# Tuning a minibinder against a Pantoea YrhA family protein

The target is a YrhA family protein from Pantoea, or possibly one domain of it. Its binding site combines strands and loops, where acidic and hydrophobic side chains lie close together, with a neighboring helical patch.

Target sequence: MLDTEMSGVINNTVDLAQKLGYPVNPPCKEPKPVEGITGDLKAELQSFWSQYLEFVASVDGFSIDGFSIFGLASHGDELNGLAEYNAELSGTESAEEGNRGFIWIGTSGTDWYVYNIPANSWEIRDRIAIDEVYDSFTNFRDLLMSILNRIKEANDLA

The binder is a helical miniprotein of 64 residues.

Starting sequence: SQREEDRAIVAEFSRAFDRAVRTGDLEALHRAIPRRERRRAIQNTGFEVDIRALDRLILAALRQ

Predicted complex (target, then binder):
């Protein structure tokens, strides 16, 4: 069952994509956790999966005006799926230090969007200096609204 | 003016970014411009960052 606030976020995502001329990804057909994300941290990931899956069950990620949230599947040439992007980053460190502590959930030209597993927080961090946190939120819907508001601001919309 | 300042910051960022891509030195890019100023300037000017080149540079640095 969708959270009432998440339903509003989804409607805003669809409306904004359509207004600006960007495609809307279809719902994920079988929305379920994927293996390979952060190893054996399944208990710590219940909050992440419950919130992320709620979104992709309606819109499997998006790419609007250079702002992206990864879907469970890859869409188009430039939008990677959640598992693929995280697997690529985890391969840059030791197996025990892969992307431990973060799930990379999206990007813009200036920011990374992550879920911080130990903090149980959804964060906007600098794309280049990842230790710099610009915003943090207790739930995914607030991160999503922040991104949508930035897209509106960048396009002079109310 | 703020617009002129933002454009100058982006020009400097673009040069530093090109150098970082050539050398593989992500840390030099960090030092070139304060992170809050470059973020604001990129956002305000709509400068389009080469995301593929940036990701390759970051992945190379993480593999160190």
């Amino acid at each position: 069952m969708l959270d009432t606030e998440m339903s509003g976020v989804i409607n805003n995502t669809v409306d904004l994509a359509q207004k600006l001329g960007y495609p809307v990804n279809p719902p994920c057909k079988e929305p379920k956790p994927v293996e390979g994300i952060t190893g054996d941290l399944k208990a710590e990931l219940q909050s992440f999966w419950s919130q992320y899956l709620e979104f992709v069950a309606s819109v499997d990620g998006f790419s609007i005006d250079g702002f992206s949230i990864f879907g469970l599947a890859s869409h188009g040439d430039e939008l990677n799926g959640l598992a693929e992007y995280n697997a690529e980053l985890s391969g840059t460190e030791s197996a025990e230090e892969g992307n431990r502590g973060f799930i990379w959930i999206g990007t813009s030209g200036t920011d990374w969007y992550v879920y911080n597993i130990p903090a149980n927080s959804w964060e906007i961090r600098d794309r280049i200096a990842i230790d710099e946190v610009y915003d943090s939120f207790t739930n995914f819907r607030d991160l999503l609204m922040s991104i949508l508001n930035r897209i509106k601001e960048a396009n002079d919309l109310a | 003016s703020q617009r002129e300042e933002d454009r100058a910051i982006v020009a400097e960022f673009s040069r530093a970014f090109d150098r970082a891509v050539r050398t593989g030195d992500l840390e030099a890019l960090h030092r070139a411009i304060p992170r809050r100023e470059r973020r604001r300037a990129i956002q305000n000017t709509g400068f389009e960052v080469d995301i593929r080149a940036l990701d390759r540079l970051i992945l190379a640095a993480l593999r160190q």

All structures and changes in binding described here are computed, not measured. Each step mutates the current lead, meaning the best design so far, and is judged against it. Residues numbered above 64 always belong to the target.

## Helices 2 and 3 at the acidic loop

The first step is H30K in binder helix 2, where the histidine rests against target I128 and A129 and hydrogen-bonds to the I128 backbone. Per the model, H30K probably boosts affinity for the target. Lysine keeps the packing but loses the hydrogen bond, so the contacts do not explain the gain, though a positive charge may suit this acidic region. H30K becomes the current lead.

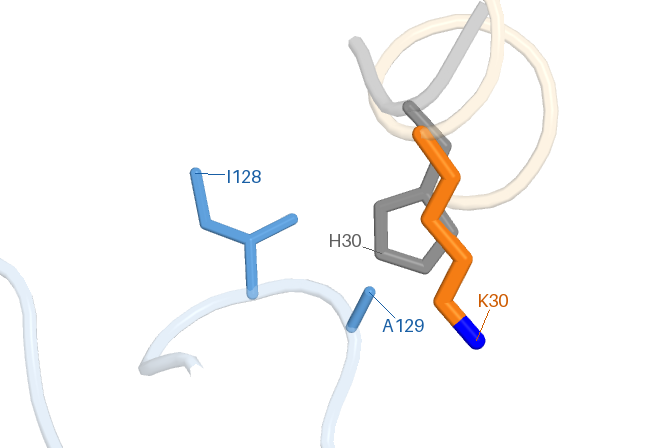
H30K beside target I128 and A129, with the old side chain gray, the new one orange and target residues blue. Each close-up shows one of several predicted models, with close polar atoms joined by dashes; the description keeps to bonds found in a majority of the models.

R35F/R39I replaces two helix 3 arginines. R35 forms salt bridges with target D131 and E132, while R39 pairs with D111 and lies against T110 and Y134. With this pair, predicted binding gets much worse, and no reliable pose emerges. Hydrophobic side chains cannot replace salt bridges, a plausible cause, although the two effects cannot be separated.

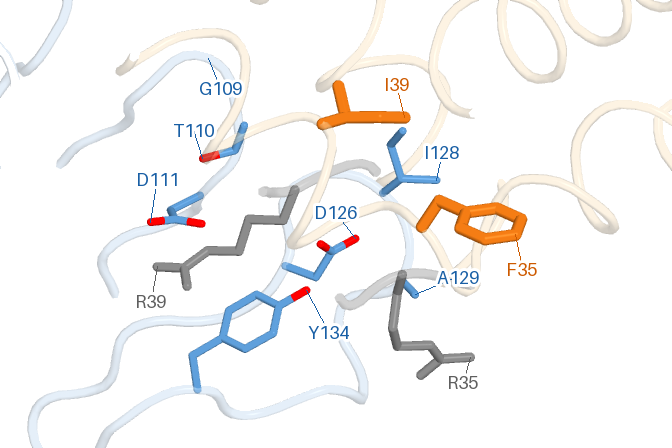
R35F/R39I overlaid on the earlier pose, near target T110, D111, A129 and Y134.

R36L changes another helix 3 arginine, which pairs with target E132 and leans on Y134. This variant's modelled binding is far weaker than that of the current lead. Its placement is uncertain, but leucine presumably cannot make up for the lost charge pairing.

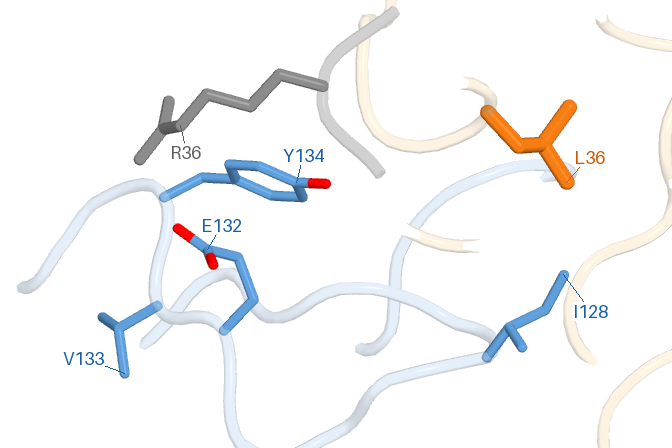
R36L overlaid on the earlier pose, near target E132, V133 and Y134.

## The binder loop and helix 4

V49Q alters the loop before helix 4, where valine only grazes target G109. Compared with the current lead, it produces much looser predicted binding, with no dependable pose. So faint a contact does not explain the loss; valine may instead help shape the binder's loop.

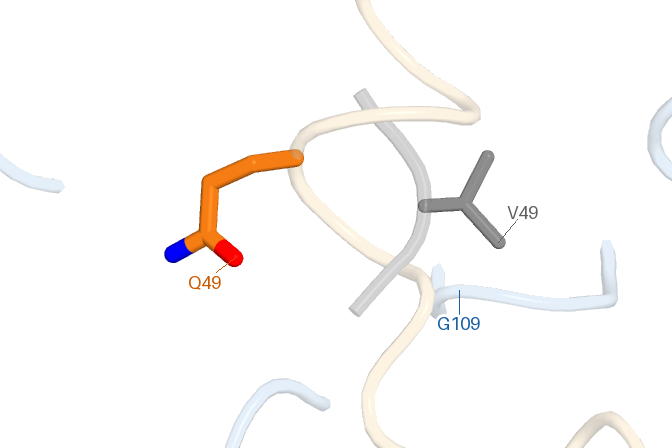
V49Q overlaid on the earlier pose, beside target G109.

L59F enlarges a helix 4 residue that touches target L89. Here the prediction is that binding is sharply up. Phenylalanine reaches L79, Y85 and E88 as well as L89, suggesting that its broad ring fills this patch better than leucine. Elsewhere, binder R36 gains packing against E132, and Q43 gains a backbone hydrogen bond with R150. The current lead now carries H30K/L59F.

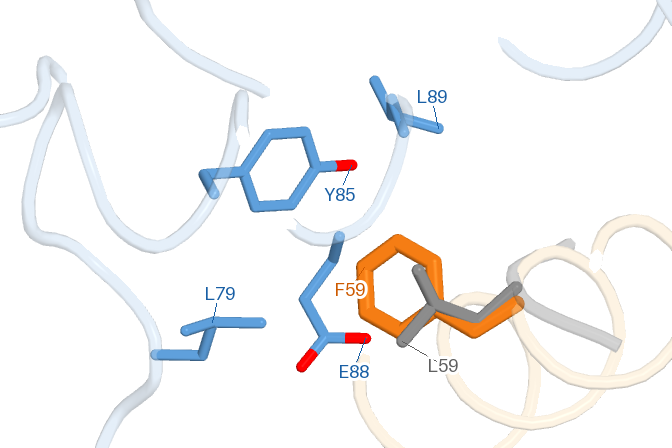
L59F among target L79, Y85, E88 and L89, with the old binder overlaid on the new pose.

V49Q/F59K changes both that ring and the loop valine, which now rests on target G109. If tested, it should come out far behind the current lead. The complex cannot be modelled with confidence. Lysine seems poorly suited to a largely hydrophobic patch, but V49Q was damaging alone, so the share due to F59K is unknown.

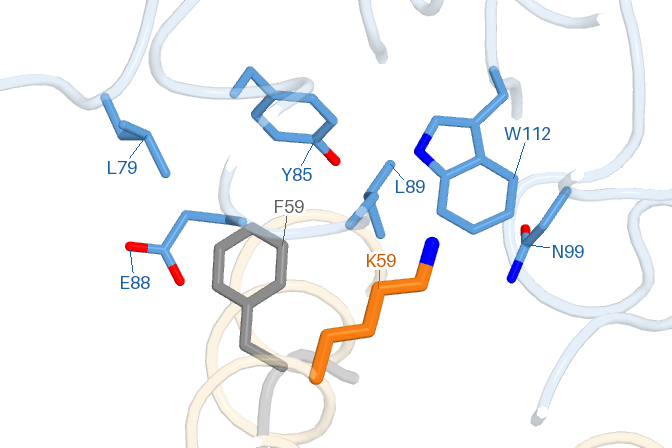
F59K overlaid on the earlier pose, near target L79, Y85, E88 and L89.

## Helix 3 and its neighbors

R38K changes the helix 3 arginine that forms a salt bridge with target D126 and lies against I128. Per the model, it probably lowers affinity a great deal. Lysine retains the salt bridge but loses the I128 contact. Charge alone therefore appears insufficient, and arginine's reach and flat guanidinium group may let it serve both partners.

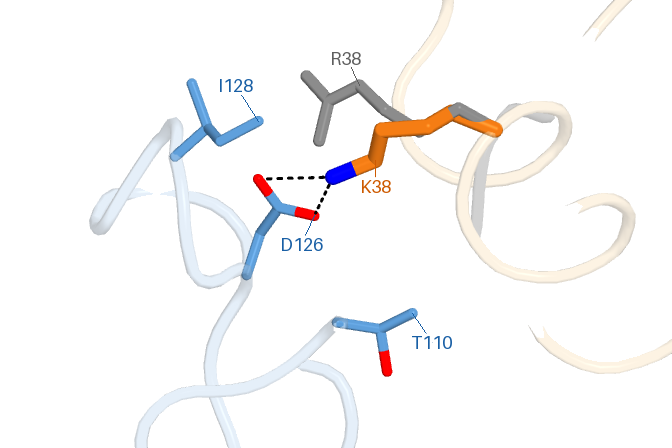
R38K beside target T110, D126 and I128.

Q43A/F59M replaces Q43, which hydrogen-bonds to target T110 and contacts R150, along with the ring spanning L79, Y85, E88 and L89. For this combination, computed binding gets much worse. Alanine loses the hydrogen bonds and only brushes R150, while methionine reaches just E88 and L89. Binder R63 also loses its salt bridge to E88, and R39 comes close to the like-charged R150. Either mutation could be responsible.

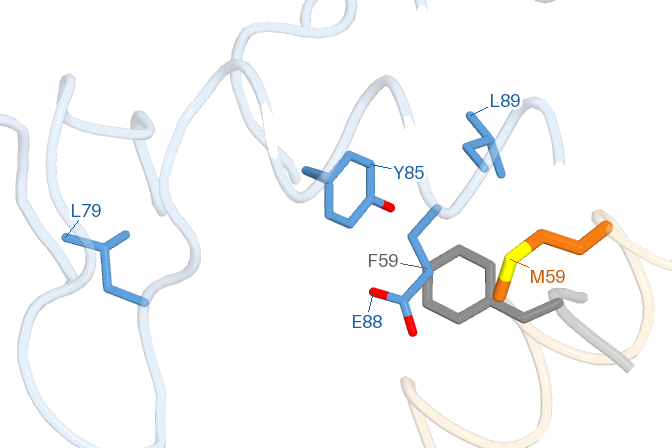
F59M beside target L79, Y85, E88 and L89.

In K30Q/R35P, the outgoing lysine touches target I128, and the arginine pairs with D131 and E132. This variant's predicted binding is on par with that of the current lead. Glutamine adds a hydrogen bond to the I128 backbone. Proline nestles against D126, A129 and E132, with a backbone hydrogen bond to Y134. These contacts may offset the lost salt bridges, and proline is often tolerated near the start of a helix. The current lead remains H30K/L59F.

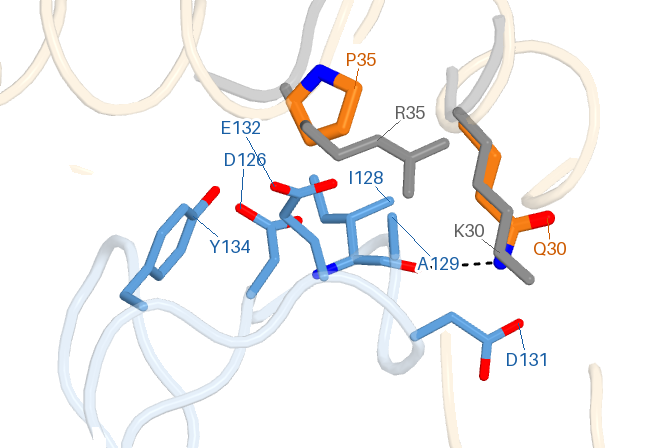
K30Q/R35P near target D126, I128, A129, D131, E132 and Y134.

I42T puts a smaller, polar residue where helix 3 meets target T110. Compared with the current lead, it produces far looser modelled binding. Threonine still touches T110, but binder R36, Q43 and V49 each lose a contact. Isoleucine's hydrophobic bulk may help seat the surrounding interface.

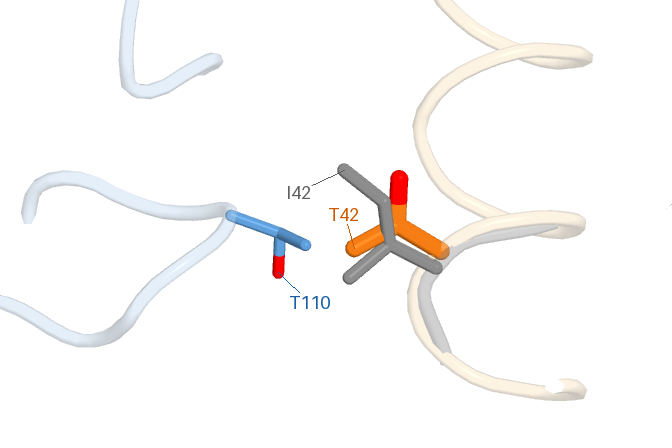
I42T beside target T110.

## Around target R127 and I128

L54A/L62H replaces two helix 4 leucines, which touch target R127 and L89 respectively. The computed call is that binding is steeply down. Alanine scarcely reaches R127, while histidine stays against L89. Reduced hydrophobic packing is a reasonable explanation, though it cannot be assigned to one position.

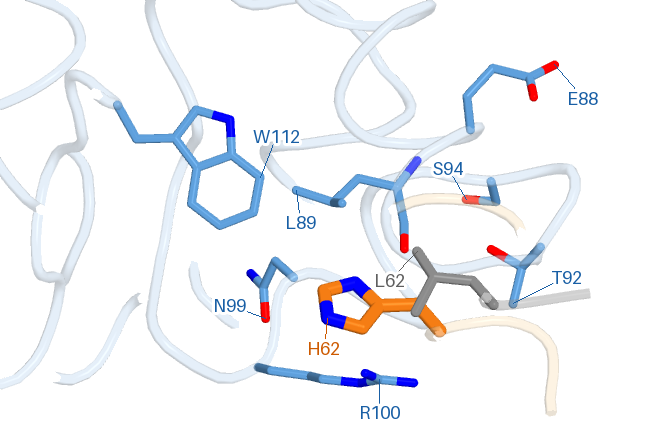
L62H with target residues including E88, L89 and W112.

F13L/I51L changes F13 in helix 1, which touches target I128, and I51 in helix 4, which sits against G66, S108 and G109. If tested, this variant is expected to fall far behind the current lead. It has no trustworthy pose. Both positions remain hydrophobic, so shape probably matters at one or both.

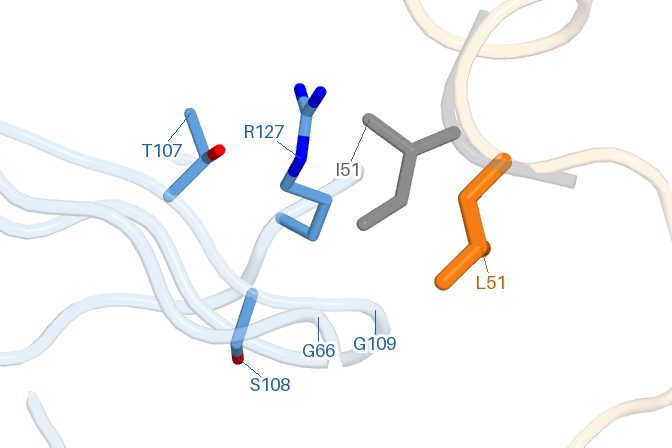
I51L overlaid on the earlier pose, near target G66, S108 and G109.

K30R/R38E alters two residues touching target I128 and reverses the charge facing D126. Per the model, the pair probably lowers affinity severely, and no convincing complex results. Repulsion between glutamate and D126 is the likelier cause, though K30R is not assessed alone.

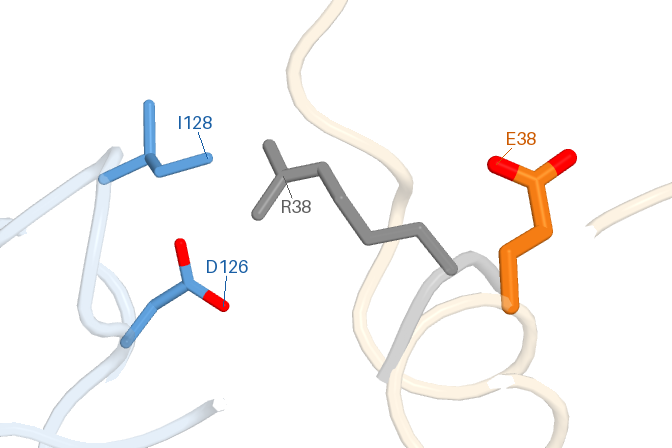
R38E overlaid on the earlier pose, beside target D126 and I128.

R38A trims the same arginine, which spans target D126 and I128, to a methyl group. When it comes to this mutation, predicted binding gets much worse. Alanine makes no lasting target contact, and binder R35 loses its salt bridges to D131 and E132. R38 may thus help position its neighbors too.

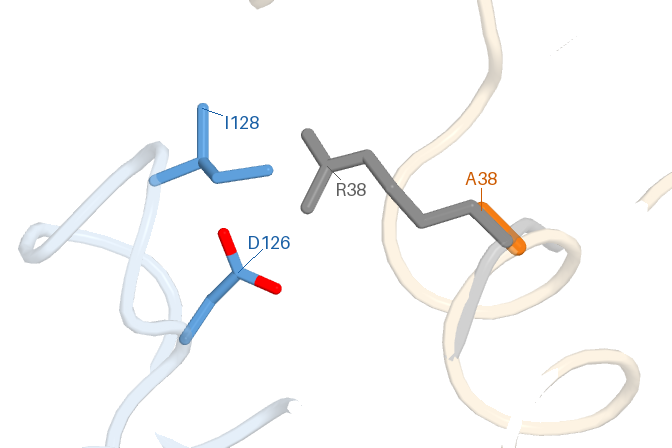
R38A beside target D126 and I128.

R38P puts proline at that D126 and I128 contact. This variant's computed binding is far weaker than that of the current lead, and its placement is unresolved. Like the other replacements, proline lacks arginine's combination of charge and reach, and it may also distort helix 3.

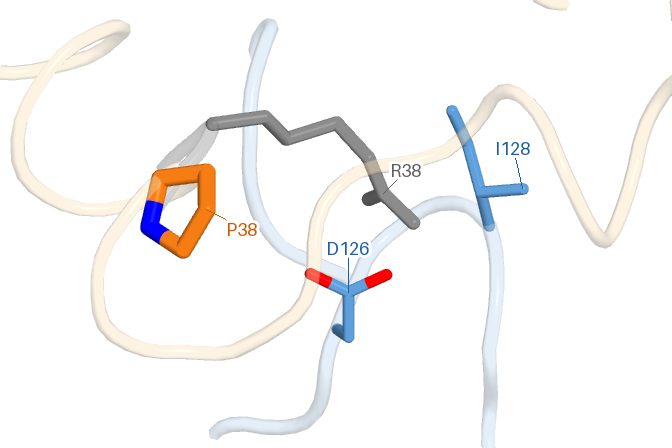
R38P overlaid on the earlier pose, beside target D126 and I128.

## The two ends of helix 4

I51Q/L62Y replaces the isoleucine against target G66, S108 and G109 and the leucine against L89. Compared with the current lead, it produces tighter predicted binding. Glutamine still lies against S108 and G109 and adds hydrogen bonds to T107, R127 and the G66 backbone. Tyrosine keeps the L89 contact, and binder L54 gains one with I128. The new hydrogen bonds are an appealing explanation, but neither mutation is isolated. Both are carried forward.

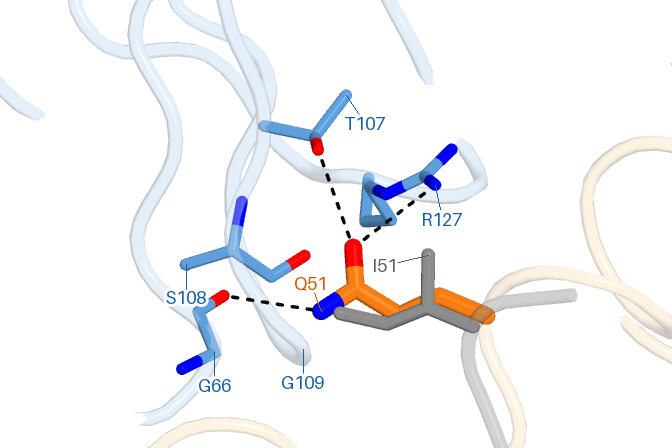
I51Q among target G66, T107, S108, G109 and R127.

## The whole interface

The best design overall is H30K/I51Q/L59F/L62Y, predicted to bind far better than the start.

Final sequence: SQREEDRAIVAEFSRAFDRAVRTGDLEALKRAIPRRERRRAIQNTGFEVDQRALDRLIFAAYRQ

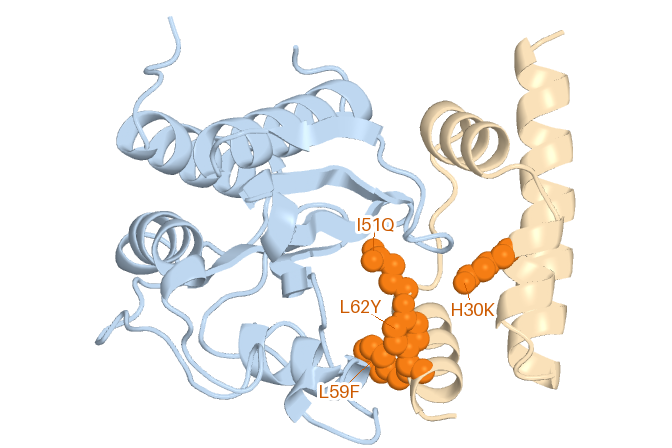
The final complex, with the target pale blue, the binder pale orange and side chains that differ from the start as orange spheres.

Along the target's acidic strands and loop, the predictions favor positive side chains. The clearest cases are binder R38, which engages both D126 and I128, and R36, beside E132 and Y134. Lysine is preferred to histidine at position 30. R39 is sensibly kept opposite D111, although it is never changed alone, while position 35 can accept proline, at least alongside K30Q.

On the target's helical patch, the predictions favor an aromatic ring at binder position 59. They also favor hydrophobic I42 against T110, V49 in the binder loop, and the pairing of a hydrogen-bonding Q51 with Y62.

The changes to avoid are replacing R38, even with lysine, swapping R36 for leucine, and making positions 42 or 49 polar. Evidence from paired mutations also argues, less specifically, against shrinking F13, Q43 or L54, or giving up the ring at position 59.